# Reading a nanobody interface through its mutants

A tryptophan, with its broad aromatic ring, sits in a helix of our target, a transporter from Nitrosomonadales (the sequence may cover just one domain). The binder is a 124-residue nanobody. All structures and binding outcomes here are computer predictions rather than measurements.

Target: MGDIKKTASLPSLEGITLEVIVTRLSESMGWEAMAAVVPVRCFTHDPSIKSSLKFLRRTPWARKKVEQLYLQQAQGSVESDFSYRDRH

Starting nanobody: QVQLVESGGGLVQAGGSLTLSCVASGRTSSLKIMGWFRQAPGKEREFVAAIRWSKGIPNYADSVKGRFTISRDDAKNTVYLQMNSLKPEETAVYYCAANTTEHEYSDEDVFAYWGQGTQVTVSS

Computed backbone of the complex, before any changes:
């Protein structure tokens, strides 16, 4: 069963699996930083993609927080130019 | 980062009593829940008791209800587990756990912070 189930607040995640999200987050910010934002056991103790997916797929509130973190990271890396240096 | 240190484990006769303590240190101001899990040899870790910080509401596994009491000392960031009428099958390593959310209290995977464990041995 395809799980293309999402709210309007997360349309940029169309076609992106939870596995891809966790993989990209763990590579970009690391497990320690992920645990600081979403404090759960699978990020603090023997973290892995497999254990994270097992937990997140059954835990909607945690999955939502991880998806929101991913969107924030993606928005941060594609940020609009914030150019205070143009004043000088 | 929160660090948890358990104490009070040991050897006790069946029918006896024991009190475990867990002291939290580090960034403790955001803690919302603390509790106890246990793991007997060859078995999965199982929920024992938890207490929510906001209202002091305790929750217990059915197997310990009426015999175990969880309490807290907010000033010391310490949680206690009073264990009465202990049974040999309660021999296990007891782990303190804590988290900054209180979404769930009986799912070990929700808890981000864990102690090293303290051994409780109940002899017949």
């Amino acid at each position: 069963m395809g799980d293309i189930k999402k709210t309007a607040s997360l349309p940029s995640l169309e076609g992106i699996t939870l596995e891809v999200i966790v993989t990209r987050l763990s590579e970009s910010m690391g497990w320690e930083a992920m645990a600081a934002v979403v404090p759960v056991r699978c990020f603090t103790h023997d973290p892995s993609i497999k254990s994270s997916l097992k937990f997140l797929r059954r835990t909607p509130w945690a999955r939502k927080k991880v998806e929101q973190l991913y969107l924030q990271q993606a928005q941060g890396s594609v940020e609009s130019d914030f150019s205070y240096r143009d004043r000088h | 980062q929160v660090q948890l240190v358990e104490s009070g484990g040991g050897l006790v006769q069946a029918g006896g009593s024991l009190t475990l303590s867990c002291v939290a240190s580090g960034r403790t101001s955001s803690l919302k829940i603390m509790g106890w899990f246990r793991q007997a040899p060859g078995k999965e870790r199982e929920f024992v008791a938890a207490i929510r910080w906001s209202k002091g509401i305790p929750n217990y596994a059915d197997s310990v209800k009426g015999r175990f009491t969880i309490s807290r000392d907010d000033a010391k960031n310490t949680v206690y587990l009073q264990m009465n009428s202990l049974k040999p099958e309660e021999t296990a390593v007891y782990y303190c756990a804590a988290n900054t959310t209180e979404h769930e209290y009986s799912d070990e995977d929700v808890f981000a912070y864990w102690g090293q464990g303290t051994q409780v041995t109940v002899s017949s």

Numbering runs sequentially along each chain, without an antibody scheme. That tryptophan is Trp61, and the site around it includes the target's Pro39, Val40, Arg41, Phe55, Arg58 and Lys65. The nanobody approaches mainly through its CDR3 loop, where the mutations lie unless stated otherwise. Each mutant is made from, and compared with, the baseline: the best design so far.

## Asp107Tyr

The binder's Asp107 forms a salt bridge with target Arg58. Can an aromatic ring take its place?

Result: The mutant is a far poorer predicted binder, with no reliable pose. Losing the small, charged partner of Arg58 is a plausible cause.

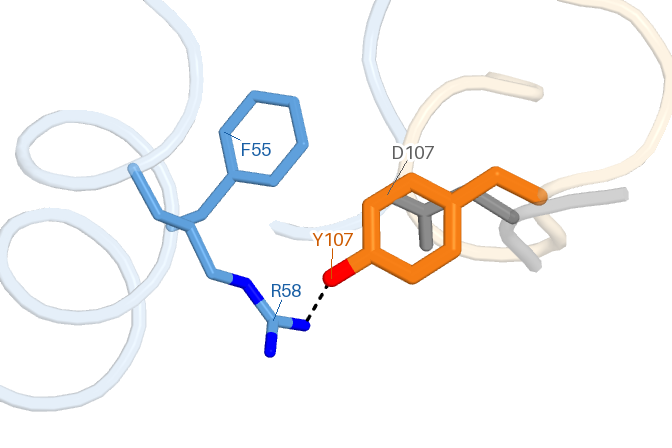
Asp107Tyr near target Phe55 and Arg58, with the old side chain gray, the new one orange and target residues blue. Throughout, dashed lines are the polar contacts of just the one model drawn; the text counts only contacts that most of the models share.

## Asn99Lys and Phe111Tyr

Asn99 hydrogen-bonds to the backbone of target Pro39, while Phe111 grazes target Val40 and Arg41. What do a positive charge and an added hydroxyl do?

Result: The pair is predicted to impair binding severely, and its placement is uncertain. Lysine may suit this positively charged site badly, though neither mutation is isolated here.

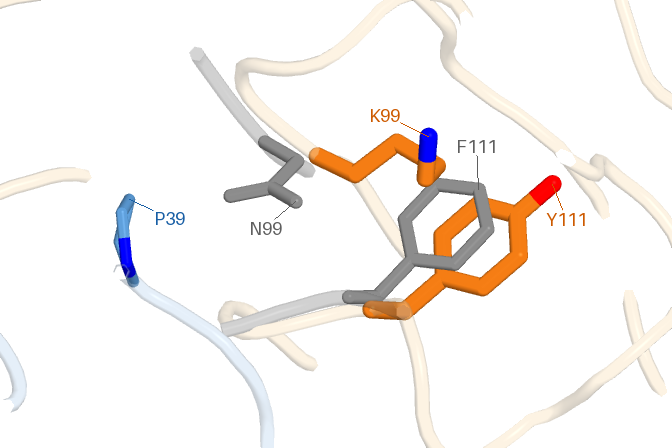
Asn99Lys and Phe111Tyr, with target Pro39.

## Thr101Tyr, His103Tyr and Asp109Glu

Thr101 brushes target Lys65, and His103 rests on Trp61. Asp109 bonds backbone to backbone with target Arg41, forms salt bridges with Arg41 and Arg58, and lies against Phe55. Is there room to enlarge all three?

Result: These mutations are expected to reduce affinity. No dependable pose emerges, so contacts cannot explain the loss.

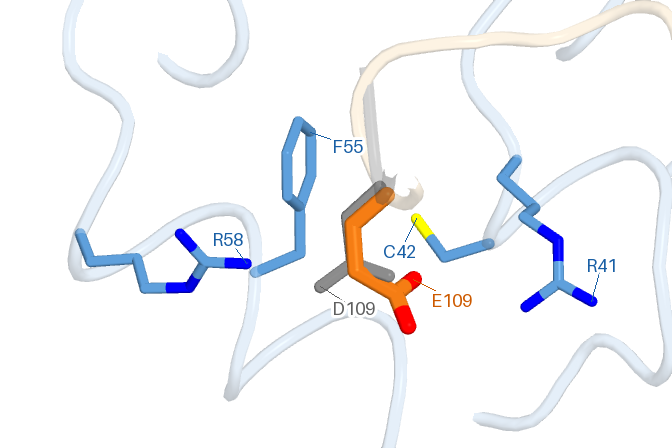
Asp109Glu among target Arg41, Cys42, Phe55 and Arg58.

## Asn99Glu

Here an acid replaces the amide that bonds to the backbone of target Pro39. Does negative charge suit this position?

Result: Predicted binding falls sharply, and the pose is unresolved. Both charges have now fared badly here, perhaps because the spot favors a compact, neutral side chain.

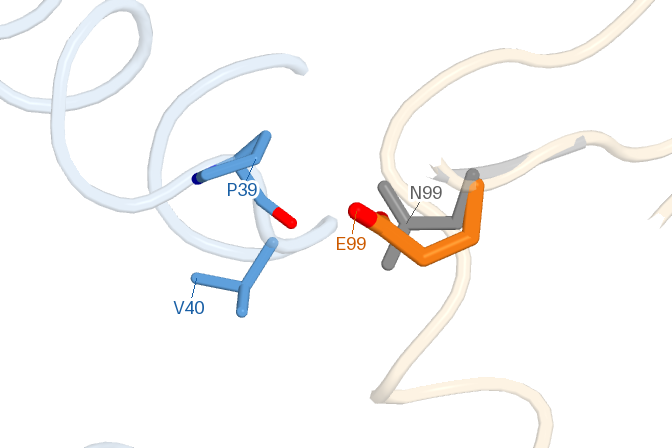
Asn99Glu laid onto the baseline pose, with target Pro39 and Val40.

## Glu108Phe and Ala112Leu

Glu108 forms a salt bridge with target Arg41. Ala112 nestles against target Pro39 and Val40, its backbone hydrogen-bonded to Thr44. Would more hydrophobic bulk help?

Result: This is a much poorer predicted binder, without a trustworthy pose. The lost charge or crowding at position 112 could be responsible.

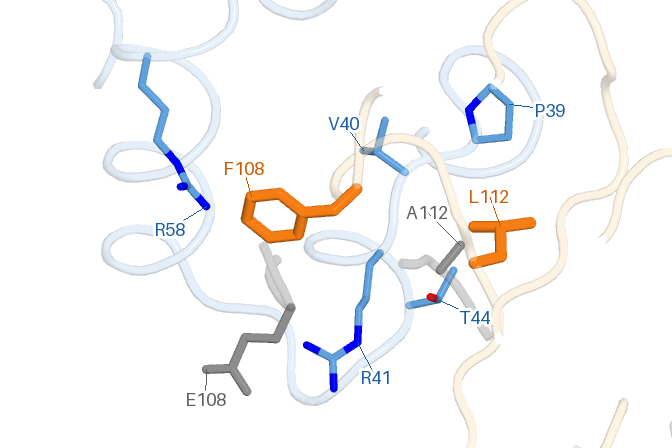
Glu108Phe and Ala112Leu near target Pro39, Val40, Arg41, Thr44 and Arg58.

## Asp107Asn and Phe111Val

Asparagine keeps the shape of Asp107, the partner of target Arg58, but drops its charge. Valine shrinks Phe111, which only skims target Val40 and Arg41. Is shape enough at 107?

Result: Expected affinity drops steeply, and the model cannot settle on a pose. The missing salt bridge may matter, as may the missing ring.

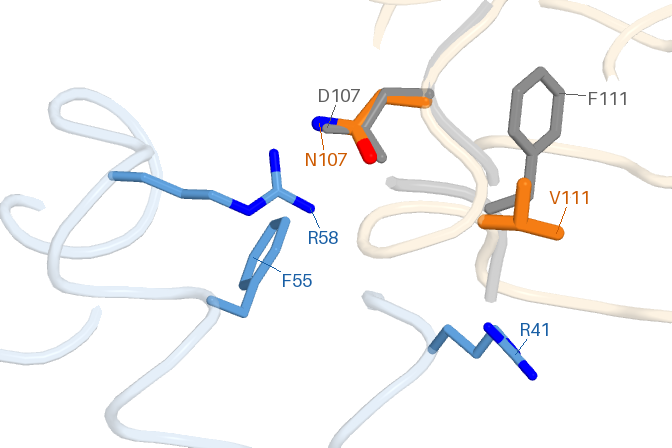
Asp107Asn and Phe111Val laid onto the baseline pose, with target Arg41, Phe55 and Arg58.

## Thr101Tyr and Asp109Glu

Thr101, lightly touching target Lys65, and Asp109, paired with target Arg41 and Arg58, are enlarged again. What happens with His103 left alone?

Result: The mutant is predicted to bind less well, again with an uncertain pose. His103Tyr is therefore not needed for the earlier loss, and the starting design remains the baseline.

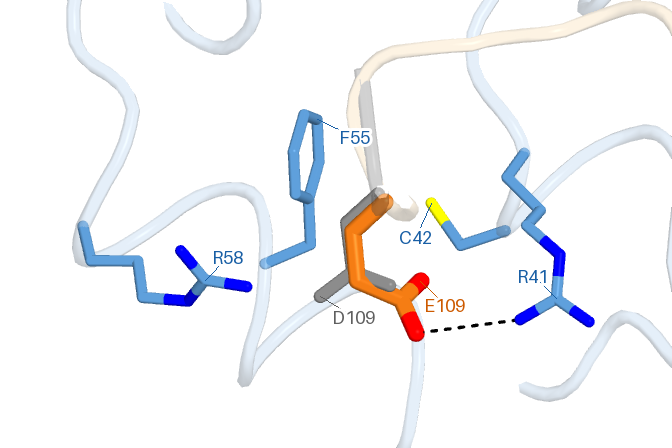
Asp109Glu beside target Arg41, Cys42, Phe55 and Arg58.

## Thr100Val, Thr101Tyr and Asp109Glu

The same pair now comes with a change at Thr100, which just reaches target Pro39. Valine resembles threonine, with a methyl in place of the hydroxyl. How much can that matter?

Result: This is a far better predicted binder, and all three mutations enter the baseline. Val100 packs against target Pro39. Tyr101 hydrogen-bonds to that proline's backbone and spreads across Pro39, Val40, Trp61 and Lys65. Glu109 keeps the backbone bond to Arg41 and the contact with Phe55, but not the salt bridges. The binder's Asn99 hydrogen bond and Glu108 salt bridge also disappear.

Only Thr100Val separates this mutant from the previous one, so it makes the difference in this combination. A nonpolar contact with the proline ring probably helps seat the loop.

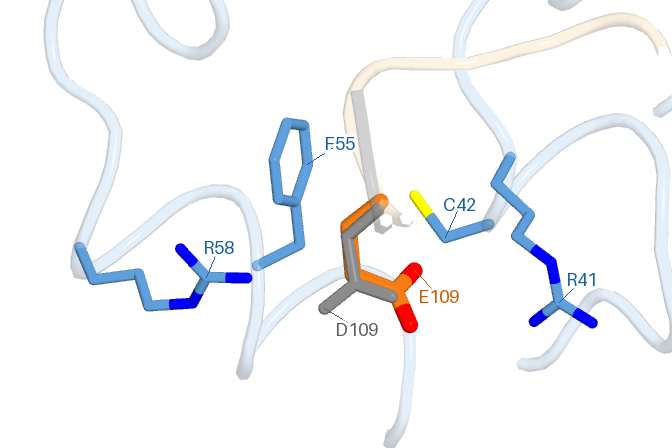
Asp109Glu with target Arg41, Cys42, Phe55 and Arg58.

## His103Phe and Asp107Lys

His103 leans on target Trp61, and Asp107 still pairs with target Arg58. How does the baseline take a nonpolar ring and a reversed charge?

Result: A large loss of affinity is expected, with no credible pose. Lysine probably repels Arg58, so this says little about Phe103.

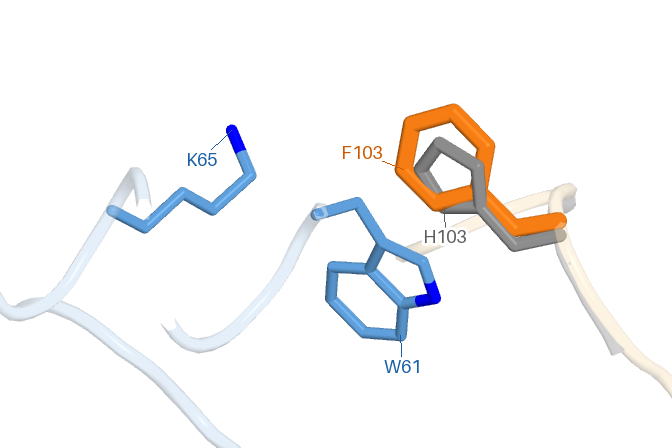
His103Phe beside target Trp61 and Lys65.

## Val100Ile, Asp107Thr and Glu109Phe

Val100 contacts target Pro39, Asp107 pairs with Arg58, and Glu109 meets Arg41 and Phe55. Can a less charged, more hydrophobic loop serve?

Result: The trio is predicted to impair binding greatly and gives no clear pose. Removing two acids near the target's arginines is a likely factor, though the effects cannot be separated.

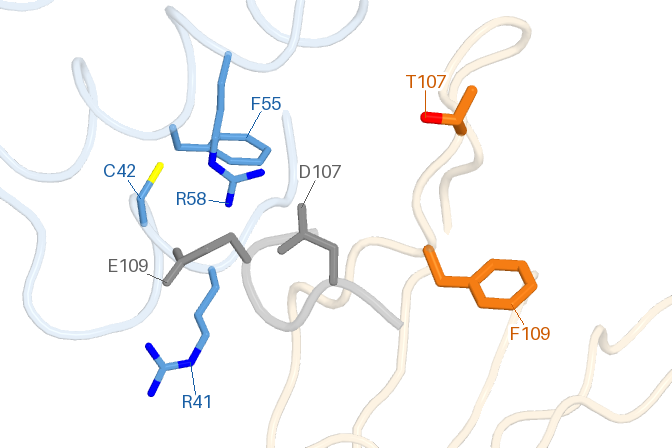
Asp107Thr and Glu109Phe laid onto the baseline pose, with target Arg41, Cys42, Phe55 and Arg58.

## His103Tyr and Val110Ala

His103 touches target Trp61, while Val110 touches both Phe55 and Trp61. What if one grows as the other shrinks?

Result: The pair is expected to enhance affinity and joins the baseline. Tyr103 reaches target Lys65 as well as Trp61, while Ala110 keeps only Trp61. Glu109 now packs against target Arg41, and Tyr101 loses its hydrogen bond to Pro39. The smaller alanine may let the loop settle as the tyrosine covers more surface, but neither earns the credit alone.

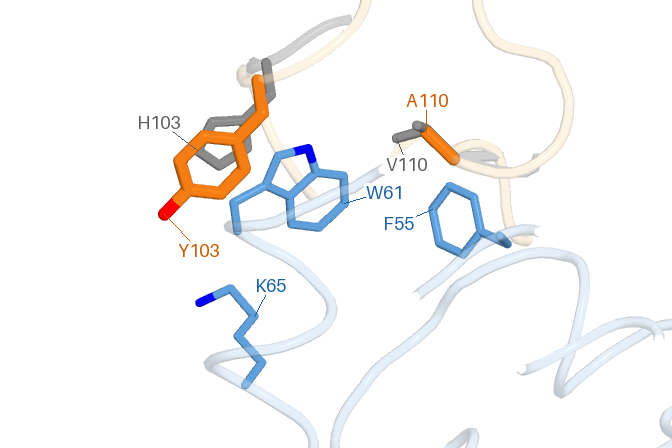
His103Tyr and Val110Ala, with target Phe55, Trp61 and Lys65.

## Tyr101Gln, Glu109Asp and Phe111Leu

Tyr101 covers target Pro39, Trp61 and Lys65. Glu109 lies along Arg41 and Phe55, and Phe111 is at the fringe of Val40 and Arg41. Can the loop spare two rings and return to the shorter acid?

Result: Predicted binding is much weaker, and no pose is convincing. Losing the broad face of Tyr101 is one possible explanation.

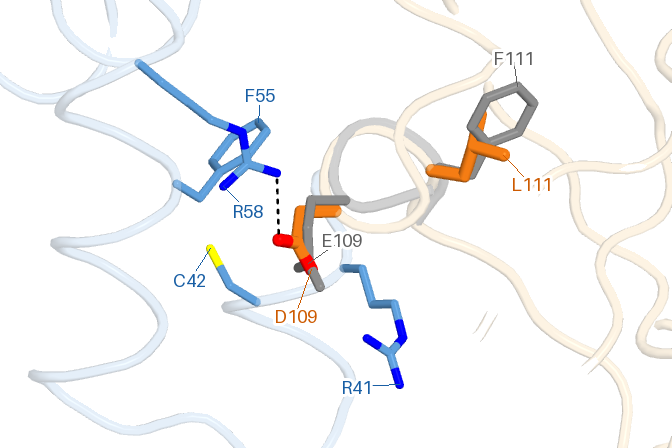
Glu109Asp and Phe111Leu near target Arg41, Cys42, Phe55 and Arg58.

## Val100Tyr

Val100 sits against target Pro39, and aromatic rings often stack well on proline. Does one do so here?

Result: The mutation is expected to reduce affinity greatly. Tyr100 still meets Pro39, and Asn99 and Tyr101 gain hydrogen bonds to the backbone of target Pro39 and Val37, respectively. However, Ala110 leaves target Trp61, suggesting that the bulky ring shifts the loop.

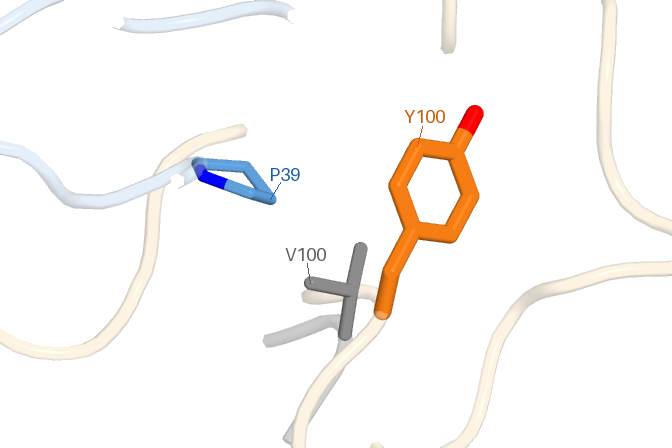
Val100Tyr against target Pro39.

## Asp107Glu

Glutamate preserves the charge that Asp107 offers target Arg58 and adds one methylene. Are the acids interchangeable?

Result: This mutant is a far poorer predicted binder, although the salt bridge survives. Asn99 and Tyr101 gain hydrogen bonds to the target backbone, and Glu108 regains its bridge to Arg41. Meanwhile, Glu109 stops packing on target Arg41, and framework Trp114 leaves target His45. The extra length may displace the binder, so position 107 appears to need aspartate's reach as well as its charge.

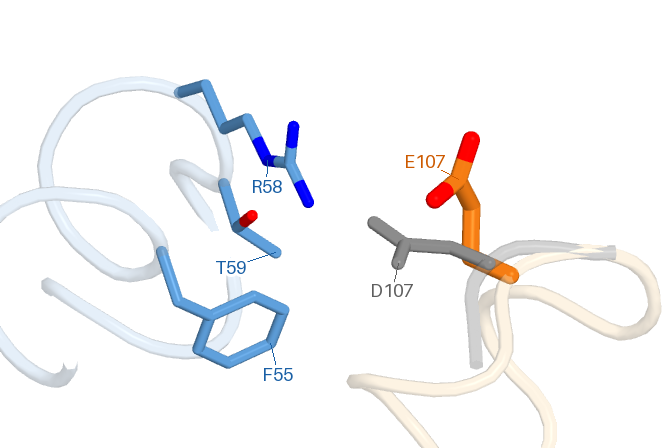
Asp107Glu with target Phe55, Arg58 and Thr59.

## Glu108Gly, Ala110Thr and Tyr113Val

Glu108 and Tyr113 have only glancing contact with target Arg41 and Pro39, respectively, while Ala110 rests on Trp61. Can the outer two shrink while position 110 grows?

Result: The combination is predicted to impair binding heavily, leaving the pose in doubt. Glycine may loosen the loop, or threonine may sit badly against Trp61.

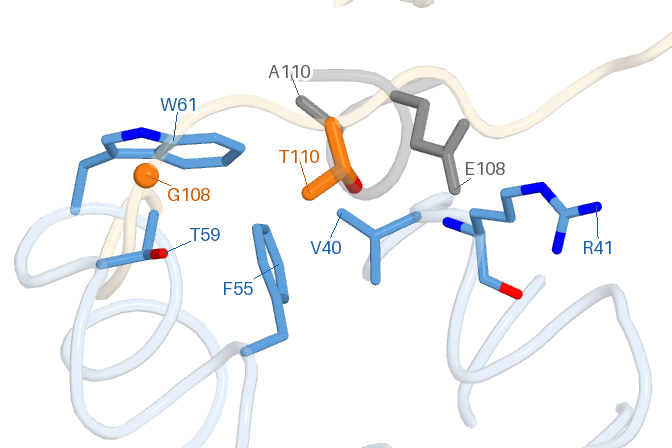
Glu108Gly and Ala110Thr laid onto the baseline pose, with target Val40, Arg41, Phe55, Thr59 and Trp61.

## Phe111Tyr

Phe111 makes only faint contact with target Val40 and Arg41. What does the added hydroxyl do on its own?

Result: It is predicted to improve binding, and the baseline takes up Tyr111. The contacts are essentially unchanged and do not explain the gain. In hindsight, Asn99Lys looks the likelier cause of the earlier pair's loss, although the background differed.

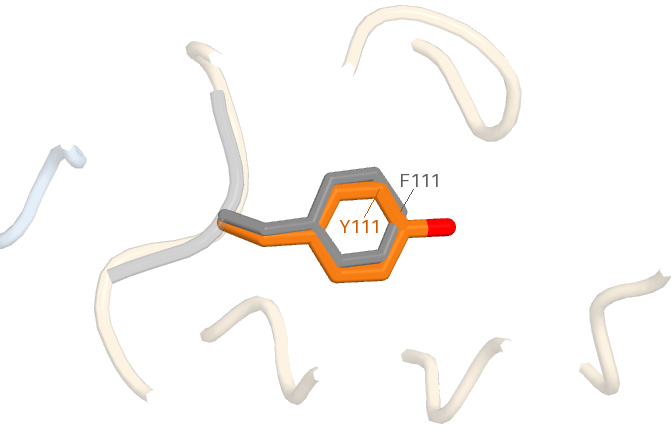
Phe111Tyr, with no target residue close enough to be drawn.

## Pro58Thr, Glu104Leu and Ala110Val

The binder's Pro58, in CDR2, has no lasting contact with the target. Glu104 both hydrogen-bonds to and packs against target Trp61, which Ala110 also touches. Would more nonpolar neighbors suit the tryptophan?

Result: Expected affinity is far lower. Thr58 stays clear of the target, and Leu104 keeps the packing without the hydrogen bond. Val110 touches target Phe55 as well as Trp61, but Tyr103 loses target Lys65 and Glu109 no longer packs against Arg41. This reverses contacts gained with His103Tyr and Val110Ala, hinting at crowding, though any of the three mutations could contribute.

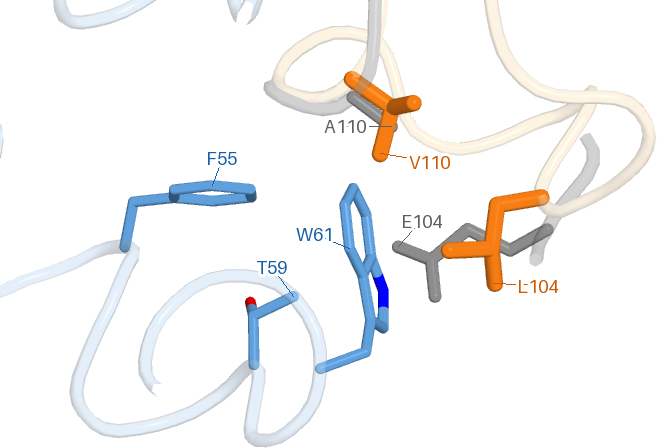
Glu104Leu and Ala110Val, with target Phe55, Thr59 and Trp61.

## What this target wants

The best design carries Thr100Val, Thr101Tyr, His103Tyr, Asp109Glu, Val110Ala and Phe111Tyr. It is a far better predicted binder than the start, with a confidently modelled interface.

Best design: QVQLVESGGGLVQAGGSLTLSCVASGRTSSLKIMGWFRQAPGKEREFVAAIRWSKGIPNYADSVKGRFTISRDDAKNTVYLQMNSLKPEETAVYYCAANVYEYEYSDEEAYAYWGQGTQVTVSS

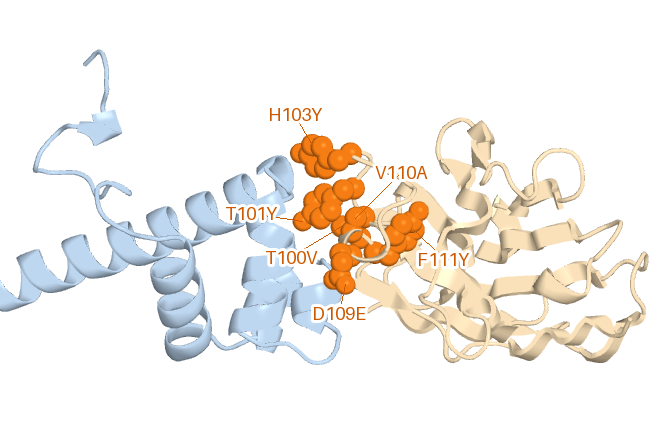
The whole complex, with the target pale blue, the binder pale orange and side chains that differ from the start as orange spheres.

The predictions favor a compact, nonpolar valine at binder position 100 against target Pro39, with tyrosines at 101 and 103 covering target Trp61 and Lys65. Around Trp61, the preferred design also has hydrogen-bonding Glu104 and small Ala110, though neither is tested alone.

The target's arginines are best met by the binder's short Asp107, bridging to Arg58, and by Glu109, which lies along Arg41 and Phe55 and bonds to the Arg41 backbone. Binder Ala112 fits against target Pro39, Val40 and Thr44, while framework Trp114 rests on Arg41 and His45. Tyrosine is favored at 111, for reasons the contacts leave open.

The predictions argue against a charge at 99, a large ring at 100, and any of the tested replacements for Asp107. Extra hydrogen bonds and salt bridges are a poor guide here when they come at the expense of close packing.